# Editing a minibinder against a YafY regulator

The target was the predicted DNA-binding transcriptional regulator YafY from Devosia sp. YR412, which contains HTH and WYL domains.

Target sequence (possibly one domain): MIRSQRLMELLQLLRAYSQPVSARELGRRLGVSYRTIYRDIETLMETGVDIRGEQGVGYVLEDDGRIPPLRFTEAEEEALFFGLQVAAARCDPMLREAALHAAAKLRASIRTPSSQRRGPQRGKTVFGTVTPTNWTPMMNVVRAAMSAQAKLLVDYRSSEGTFSARTVWPLGLSMSDENLQVIVWCEQADDFRHLRADGLEDVRALQETFPGDRDQLFSEWSIRANMPDTLRSSAYPPDLN

Starting 74-residue minibinder: RKSKKMEFIFFLADGERAEIKPNADSEEDYEEFLRSLAEILAEAIRRGLSPEDIADLAKSLQTAARVFREILNQ

A model of the two together, with the target as the first chain:
């Protein structure tokens, strides 16, 4: 491997690590001695690359906040903008803002001539129907309770019109047939339930936490929810009542 | 013309279940519903539920009254 190629690969390896990496490990990956790595690091530093570390400790590339230009194929660009559009339409307000900012950064960094831009060619309005979610302030309480493993008191109105006030353990969120649902364990039913977000009349987090591991409980629900049709029973009711 | 029927279910902190199945056709039905909600609260007090549990129940009862009003106005 010629030295200029090795310096570029060394820089790419340093960018791949978020923690300091030893010269011995870098040498192993590049097929050179660790002493050669010391010299290569010194060379990169002399060119102005911001590398932190020293012999015997390890090296990490400091990020100066600049994003280098990226090259994407047209298909990759289309996939990225479509995915960000879905995130902006279907996620909470914080992630929506992040998606919009990421899209703006991508447009600014892409070196595509204006006659080849994606907007007029395919129109984002033509790909897939994206329906805004019914994200409400109550869903912020739900998300916080999931993170804290806090029990919730919910006032819920079923699709059949039944009102119920009960205690649940919020496990996760799911999208089914364009409906945002909260997956819960219901104490009174001693079973999993699906609560439509648009059926929540009020939610209040309790100080009491629910037992177990939320991720494990959600995984158990997801396994049961994929039960084959030939084995299906009322064990997985579609709505709480 | 059939009367509107609803079901309202409240699970108290001690595990007891309270239920109201009101008619939702008139202001008189609304007043009767409010009396039924007040009786649920009174029963929770008689059962010795904690002040925090009573306050939580009262908030759910207020939500139920609002929901009933919305149905009545449809």
């Amino acid at each position: 491997m010629i030295r200029s190629q090795r310096l570029m690969e060394l820089l790419q390896l340093l960018r791949a690590y978020s923690q300091p990496v030893s010269a011995r490990e870098l040498g192993r990956r590049l097929g050179v001695s660790y002493r050669t790595i010391y010299r290569d690091i010194e060379t990169l530093m002399e060119t102005g690359v911001d590398i932190r570390g020293e012999q015997g400790v390890g090296y990490v590339l400091e990020d100066d906040g600049r994003i280098p230009p990226l090259r994407f194929t047209e298909a990759e660009e289309e996939a990225l903008f479509f995915g960000l559009q879905v995130a902006a339409a279907r996620c909470d307000p914080m992630l929506r803002e992040a998606a919009l900012h990421a899209a703006a950064k991508l447009r600014a960094s892409i070196r595509t001539p204006s006659s080849q831009r994606r907007g007029p060619q395919r129109g984002k309005t033509v790909f897939g129907t994206v329906t805004p979610t019914n994200w409400t302030p109550m869903m912020n309480v739900v998300r916080a309770a999931m993170s804290a493993q806090a029990k919730l008191l919910v006032d819920y109105r079923s699709s059949e019109g039944t009102f119920s006030a009960r205690t649940v353990w919020p496990l996760g969120l799911s999208m089914s047939d364009e409906n945002l649902q909260v997956i819960v364990w219901c104490e009174q039913a001693d079973d999993f339930r699906h609560l439509r977000a648009d059926g929540l009349e009020d939610v209040r987090a309790l100080q009491e936490t629910f037992p177990g591991d939320r991720d494990q409980l959600f995984s158990e629900w997801s396994i049961r929810a994929n039960m084959p049709d030939t084995l299906r029973s009322s064990a997985y009711p579609p709505d709480l009542n | 013309r059939k009367s509107k029927k609803m079901e309202f279910i409240f699970f108290l902190a001690d595990g007891e279940r309270a239920e109201i199945k009101p008619n939702a056709d008139s202001e008189e039905d609304y007043e009767e519903f409010l009396r039924s909600l007040a009786e649920i609260l009174a029963e929770a007090i008689r059962r010795g539920l904690s002040p925090e549990d009573i306050a939580d129940l009262a908030k759910s009862l207020q939500t139920a009254a609002r929901v009933f009003r919305e149905i009545l106005n449809q």

All structures and effects on binding described here were computed, not measured in a laboratory.

## The second helix and the target's Phe163

The starting design served as the template, the best design so far. The first variant carried Lys59Met and Val67Phe, both in the binder's second helix, and its predicted binding outlook was negative. Met59 lay against the target's Arg204, as lysine had. Val67 had nestled among the target's Arg157, Phe163 and Glu201, whereas Phe67 lost touch with Glu201. The ring may have fitted less well, though the lost lysine charge could also have mattered.

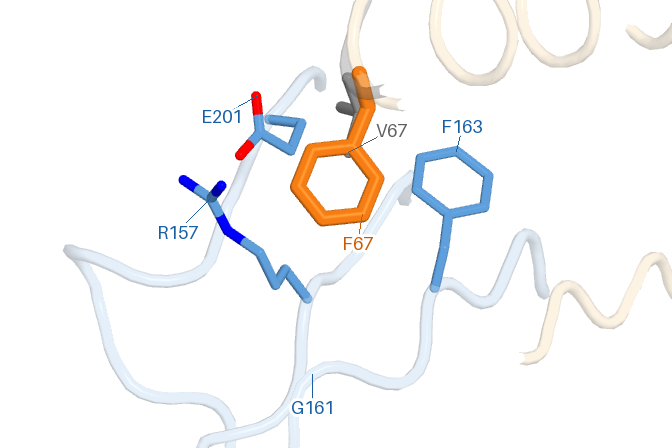
Val67Phe near the target's Arg157, Phe163 and Glu201, with the old side chain gray, the new one orange and target residues blue. These views use one predicted model apiece and draw its polar contacts as dashes; the text goes by what most predictions agree on, which may be fewer bonds.

The computed effect of Val67Ala and Glu70Gln, in the same helix, was strongly negative. Ala67 only grazed the target's Arg157 and Phe163. Gln70 removed a like-charge pairing with the target's Glu201 but found no lasting contact, and the binder's Arg66 lost its salt bridge to that glutamate. Any relief from repulsion was apparently outweighed by the looser fit.

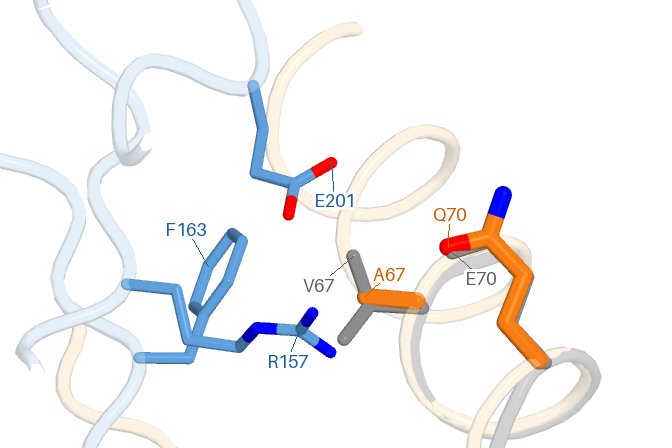
Val67Ala and Glu70Gln beside the target's Arg157, Phe163 and Glu201.

With Phe8Leu in the first strand and Val67Ala in the helix, predicted binding went down sharply. The binder could not be placed reliably. Both original side chains had touched the target's Phe163, so shrinking them together probably stripped hydrophobic cover from that ring.

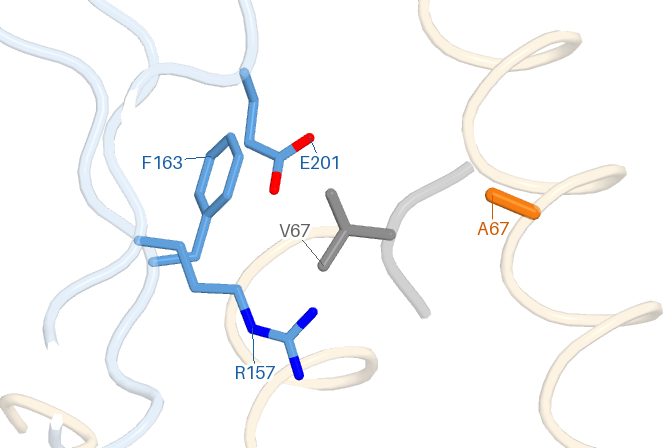
Val67Ala overlaid on the template's pose, near the target's Arg157, Phe163 and Glu201.

Owing to Phe10Glu in the strand and Ala64Glu in the helix, the modelled complex weakened greatly. No dependable arrangement emerged. Phe10 and Ala64 had also rested against the target's Phe163, and burying carboxylates beside a nonpolar ring would be costly.

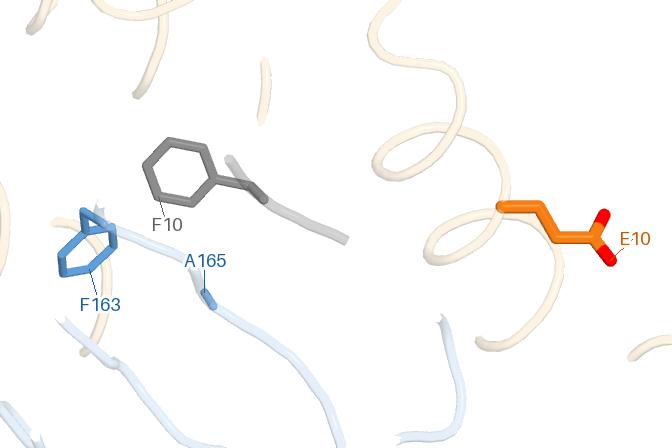
Phe10Glu set on the template's pose, beside the target's Phe163 and Ala165.

## The strand pairing and the helix near Asp155

The strand edits Ile9Val and Phe10Pro greatly reduced predicted affinity. The binder's position became uncertain. Ile9 had touched the target's Ser164 and formed backbone hydrogen bonds with Phe163 and Ala165, pairing the binder's strand with the target's. Valine generally suits strands, but proline next door could have distorted this pairing while also removing an aromatic ring.

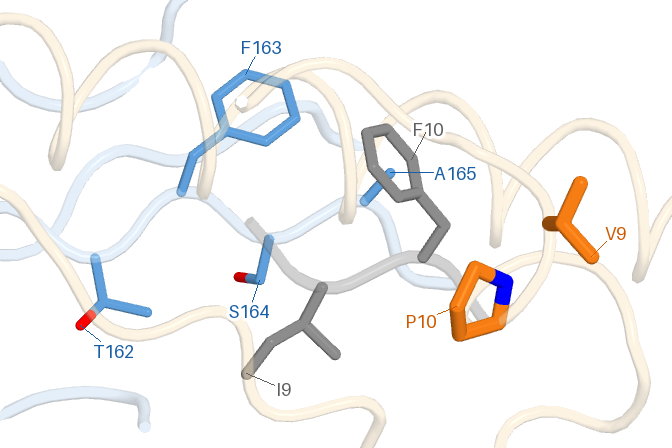
Ile9Val and Phe10Pro overlaid on the template's pose, along target residues Thr162 to Ala165.

When it came to Glu7Arg in the strand and Ser60Glu in the helix, predicted binding got far worse. No trustworthy placement was found. Glu7 had leaned on the target's Thr162 and paired with the Phe163 backbone, while Ser60 had hydrogen-bonded to the target's Asp155 and Arg204. A longer, negative side chain at 60 might have crowded and repelled Asp155, although the charge reversal at 7 could have contributed.

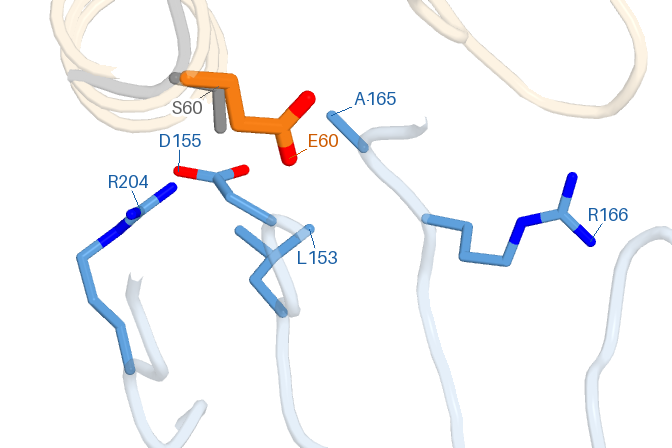
Ser60Glu set on the template's pose, near the target's Leu153, Asp155 and Arg204.

For the helix edits Ser60Pro and Arg66Lys, the computed binding outlook was very poor. The model settled on no clear complex. Proline lacks serine's hydroxyl and tends to break helices. Arg66 had both salt-bridged to the target's Glu201 and hydrogen-bonded to its backbone, a double role that lysine might fill less well despite keeping the charge.

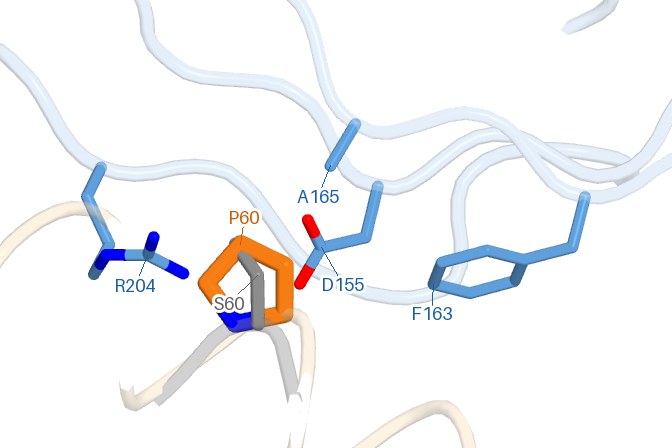
Ser60Pro overlaid on the template's pose, near the target's Asp155, Phe163 and Arg204.

The predicted effect of the strand edits Glu7Asn and Phe11Asp was severely negative. How this variant would sit remained unresolved. Phe11 had paired with the backbone of the target's Ala165 and laid its ring against Arg166 and Gln188. Aspartate offered no comparable surface, and both new residues are poor strand formers, which may have loosened the pairing at each end.

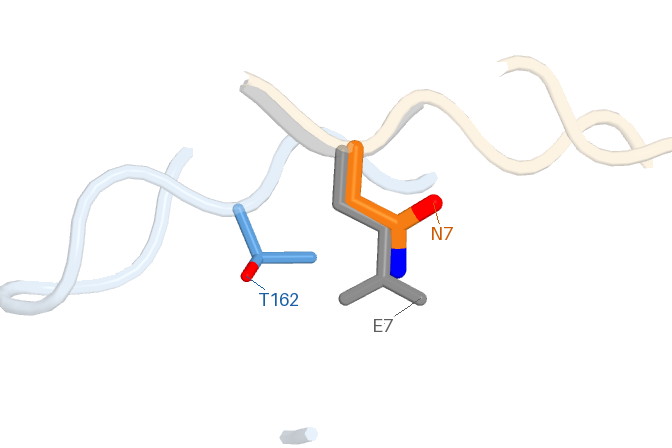
Glu7Asn set on the template's pose, beside the target's Thr162.

Under Ser60Glu and Thr63Leu, a helical turn apart, expected binding fell steeply. The binder had no convincing position. Both original hydroxyls had hydrogen-bonded to the target's Asp155, and Thr63 had also touched Phe163 and Glu201. The aspartate would have faced another acid and a bulky hydrocarbon, probably a poor exchange for small polar partners.

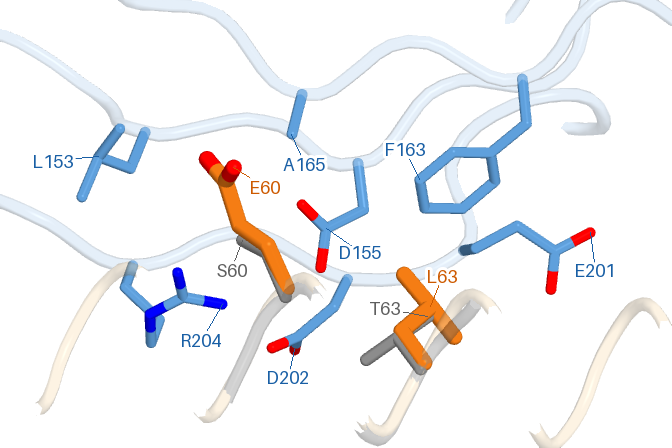
Ser60Glu and Thr63Leu overlaid on the template's pose, near the target's Asp155, Phe163, Glu201 and Arg204.

With Ser60Asp and Ile71Val in the helix, the predicted complex became much weaker. Its geometry could not be pinned down. Valine shortened a side chain that had reached the target's Arg157, and aspartate again brought negative charge toward the target's Asp155. If position 60 was responsible, even a short acid could not stand in for serine.

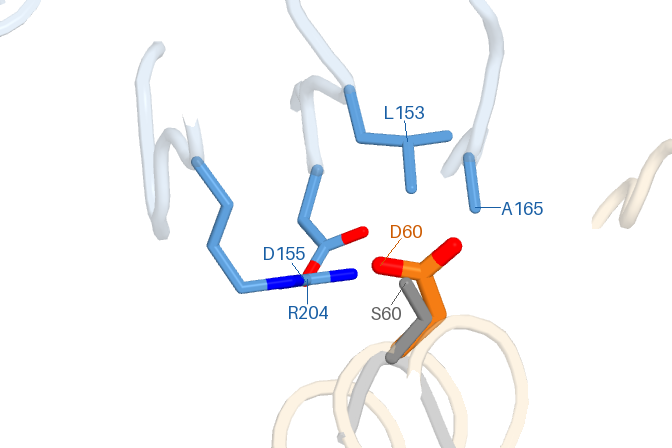
Ser60Asp set on the template's pose, near the target's Leu153, Asp155 and Arg204.

## The strand ends and the target's charged patch

The strand edits Glu7Asp and Phe11Tyr were roughly neutral for predicted affinity. Asp7 kept the backbone bond to the target's Phe163 but no longer touched Thr162. Tyr11 reproduced phenylalanine's contacts with the target's Ala165, Arg166 and Gln188. Conserving the acid and the ring seemed tolerable, and the template stayed unchanged.

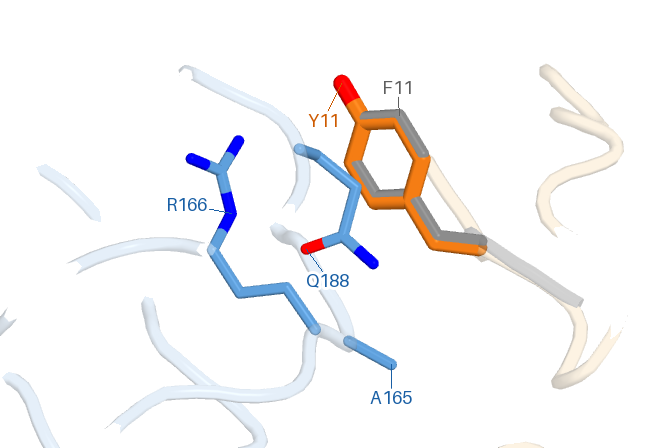
Phe11Tyr beside the target's Ala165, Arg166 and Gln188.

As for Glu7Phe in the strand and Arg66His in the helix, modelled binding got much worse. No credible binding mode appeared. Histidine is shorter than arginine and mostly uncharged, so it was unlikely to preserve the salt bridge to the target's Glu201. Losing the acid at 7 may also have hurt, though the earlier contacts did not show why that charge would matter.

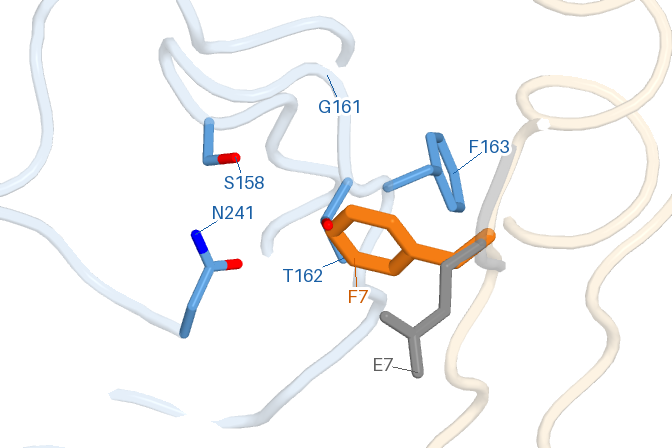
Glu7Phe overlaid on the template's pose, near the target's Gly161, Thr162 and Phe163.

For Asp56Asn and Lys59Arg in the helix, the predicted binding outlook was positive. Asn56 gave up aspartate's salt bridge to the target's Arg204 but kept a backbone hydrogen bond to it and the contact with Leu153. Arg59 still lay along Arg204, despite their like charges, and gained a salt bridge to the target's Asp202. That link plausibly repaid the lost one, although neither edit was tried alone. This variant became the template.

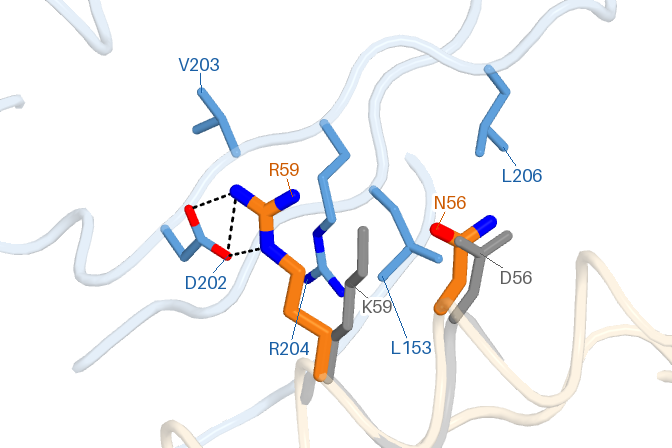
Asp56Asn and Lys59Arg among the target's Leu153, Asp202 and Arg204.

The modelled effect of Phe11His in the strand and Arg66Gln in the helix was heavily negative. The binder shifted on the target. His11 left the target's Ala165, Arg166 and Gln188 and hydrogen-bonded to Asp177, while Gln66 lay against the target's Pro132 with no salt bridge to Glu201. Replacing the hydrophobic ring and the positive charge together may have released the original anchors.

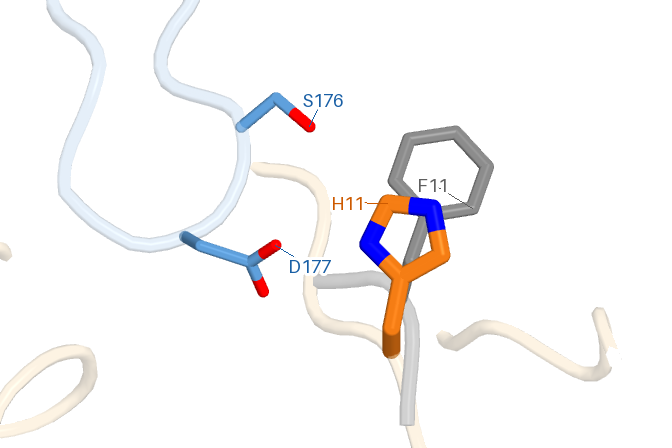
Phe11His near the target's Ser176 and Asp177, with the old binder overlaid on the new pose.

## The first strand and its surroundings

With Phe11Tyr in the strand and Ala13Pro in the following loop, predicted binding went up. Tyr11 again retained the contacts with the target's Ala165, Arg166 and Gln188, and neither alanine nor proline at 13 touched the target consistently. The contacts therefore did not explain the gain. Proline may have stiffened the loop, or Glu7Asp may earlier have masked a benefit from tyrosine. Both edits entered the template.

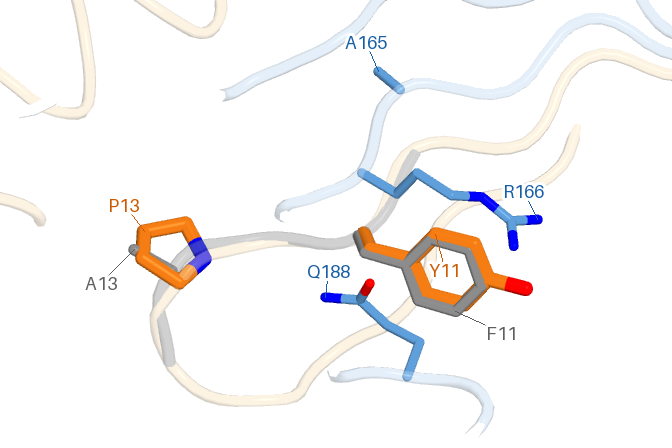
Phe11Tyr and Ala13Pro, with the target's Ala165, Arg166 and Gln188.

Owing to Ile9Val in the strand and Ala64Trp in the helix, the computed complex weakened substantially. Val9 kept its backbone bond to the target's Phe163 but lost Thr162, Ser164 and Ala165. Trp64 touched the target's Ser164 instead of Phe163, which the binder's Ile71 now reached. The binder's Phe10 parted from Phe163, and Tyr11 from Ala165 and Arg166. The bulky indole may have pried the strands apart, though a role for valine could not be excluded.

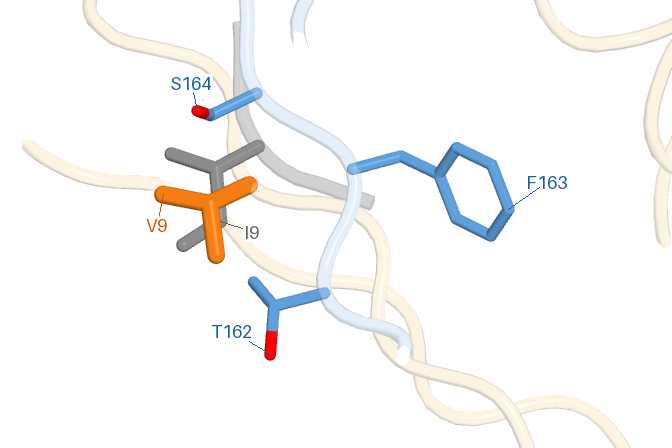
Ile9Val beside the target's Thr162, Phe163 and Ser164.

The edits Tyr11Arg in the strand and Val67Asn in the helix sharply reduced expected affinity. The binder's placement was left in doubt. Arginine would have put positive charge where a ring had rested on the target's Arg166. Asparagine would have brought a polar amide into valine's niche by the target's Phe163. Either change could have been damaging.

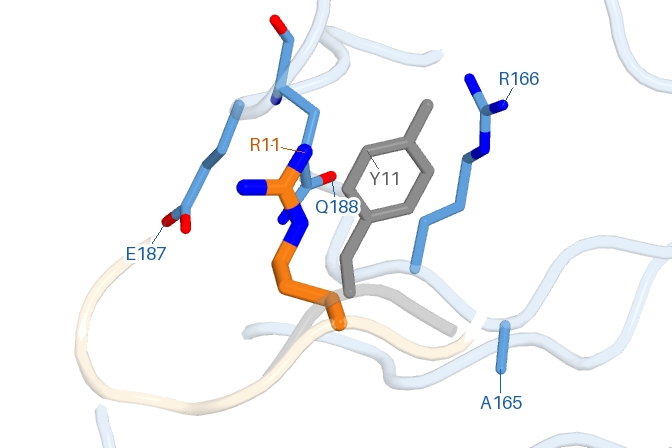
Tyr11Arg set on the template's pose, near the target's Arg166, Glu187 and Gln188.

When it came to Phe10Trp in the strand and Ala55Glu in the helix, predicted binding got better. Trp10 kept the contact with the target's Phe163 and extended to Ala165, while position 55 had no steady target partner before or after. Elsewhere, the binder's Ile9 lost touch with Ser164, and the hydrogen bonds from its Ser60 to Arg204 and its Thr63 to Asp155 disappeared. Broader aromatic coverage may have outweighed these losses, but an indirect benefit from Glu55 remained possible. Both edits were kept.

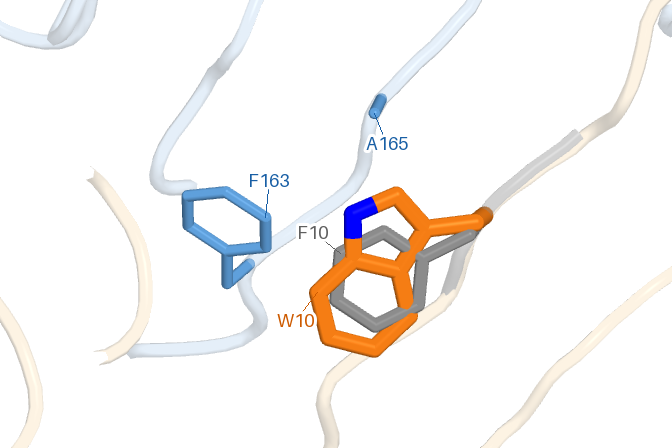
Phe10Trp beside the target's Phe163 and Ala165.

## What this target wants from a binder

The best design carried Phe10Trp, Phe11Tyr, Ala13Pro, Ala55Glu, Asp56Asn and Lys59Arg. It was predicted to bind far better than the start, with a confidently modelled interface.

Final sequence: RKSKKMEFIWYLPDGERAEIKPNADSEEDYEEFLRSLAEILAEAIRRGLSPEDIENLARSLQTAARVFREILNQ

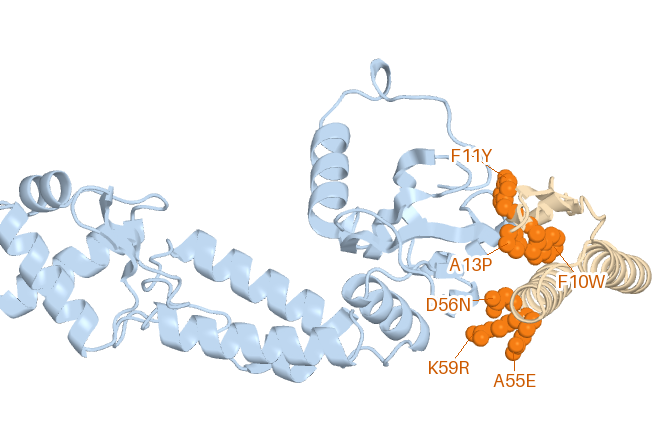
The whole final complex, with the target pale blue, the binder pale orange and side chains that differ from the start as orange spheres.

Every edit came paired with another, so preferences at single positions remained inferences. The predictions favored an unbroken strand at binder positions 7 to 11, paired with the backbone of the target's Phe163 and Ala165. Around the target's Phe163 they favored nonpolar side chains of fitting size: aromatic Phe8 and Trp10, small Ala64 and medium Val67. Position 7 fared best as an acid, and position 9 as isoleucine. Position 11 suited phenylalanine or tyrosine, and in the final model Tyr11 also hydrogen-bonded to the target's Arg166 and Asp239.

Along the binder's helix, the predictions favored small hydroxyl residues at 60 and 63 beside the target's Asp155, and arginines at 59 and 66 to meet the target's Asp202 and Glu201. The binder's Asn56 sufficed against Leu153, and its Glu70 ended up salt-bridged to Arg157 despite lying near Glu201.

The predictions disfavored variants with proline at 10 or 60, acids at 10, 60 or 64, bulk at 64, aspartate, histidine or arginine at 11, or any of the tried replacements for Arg66 and Val67.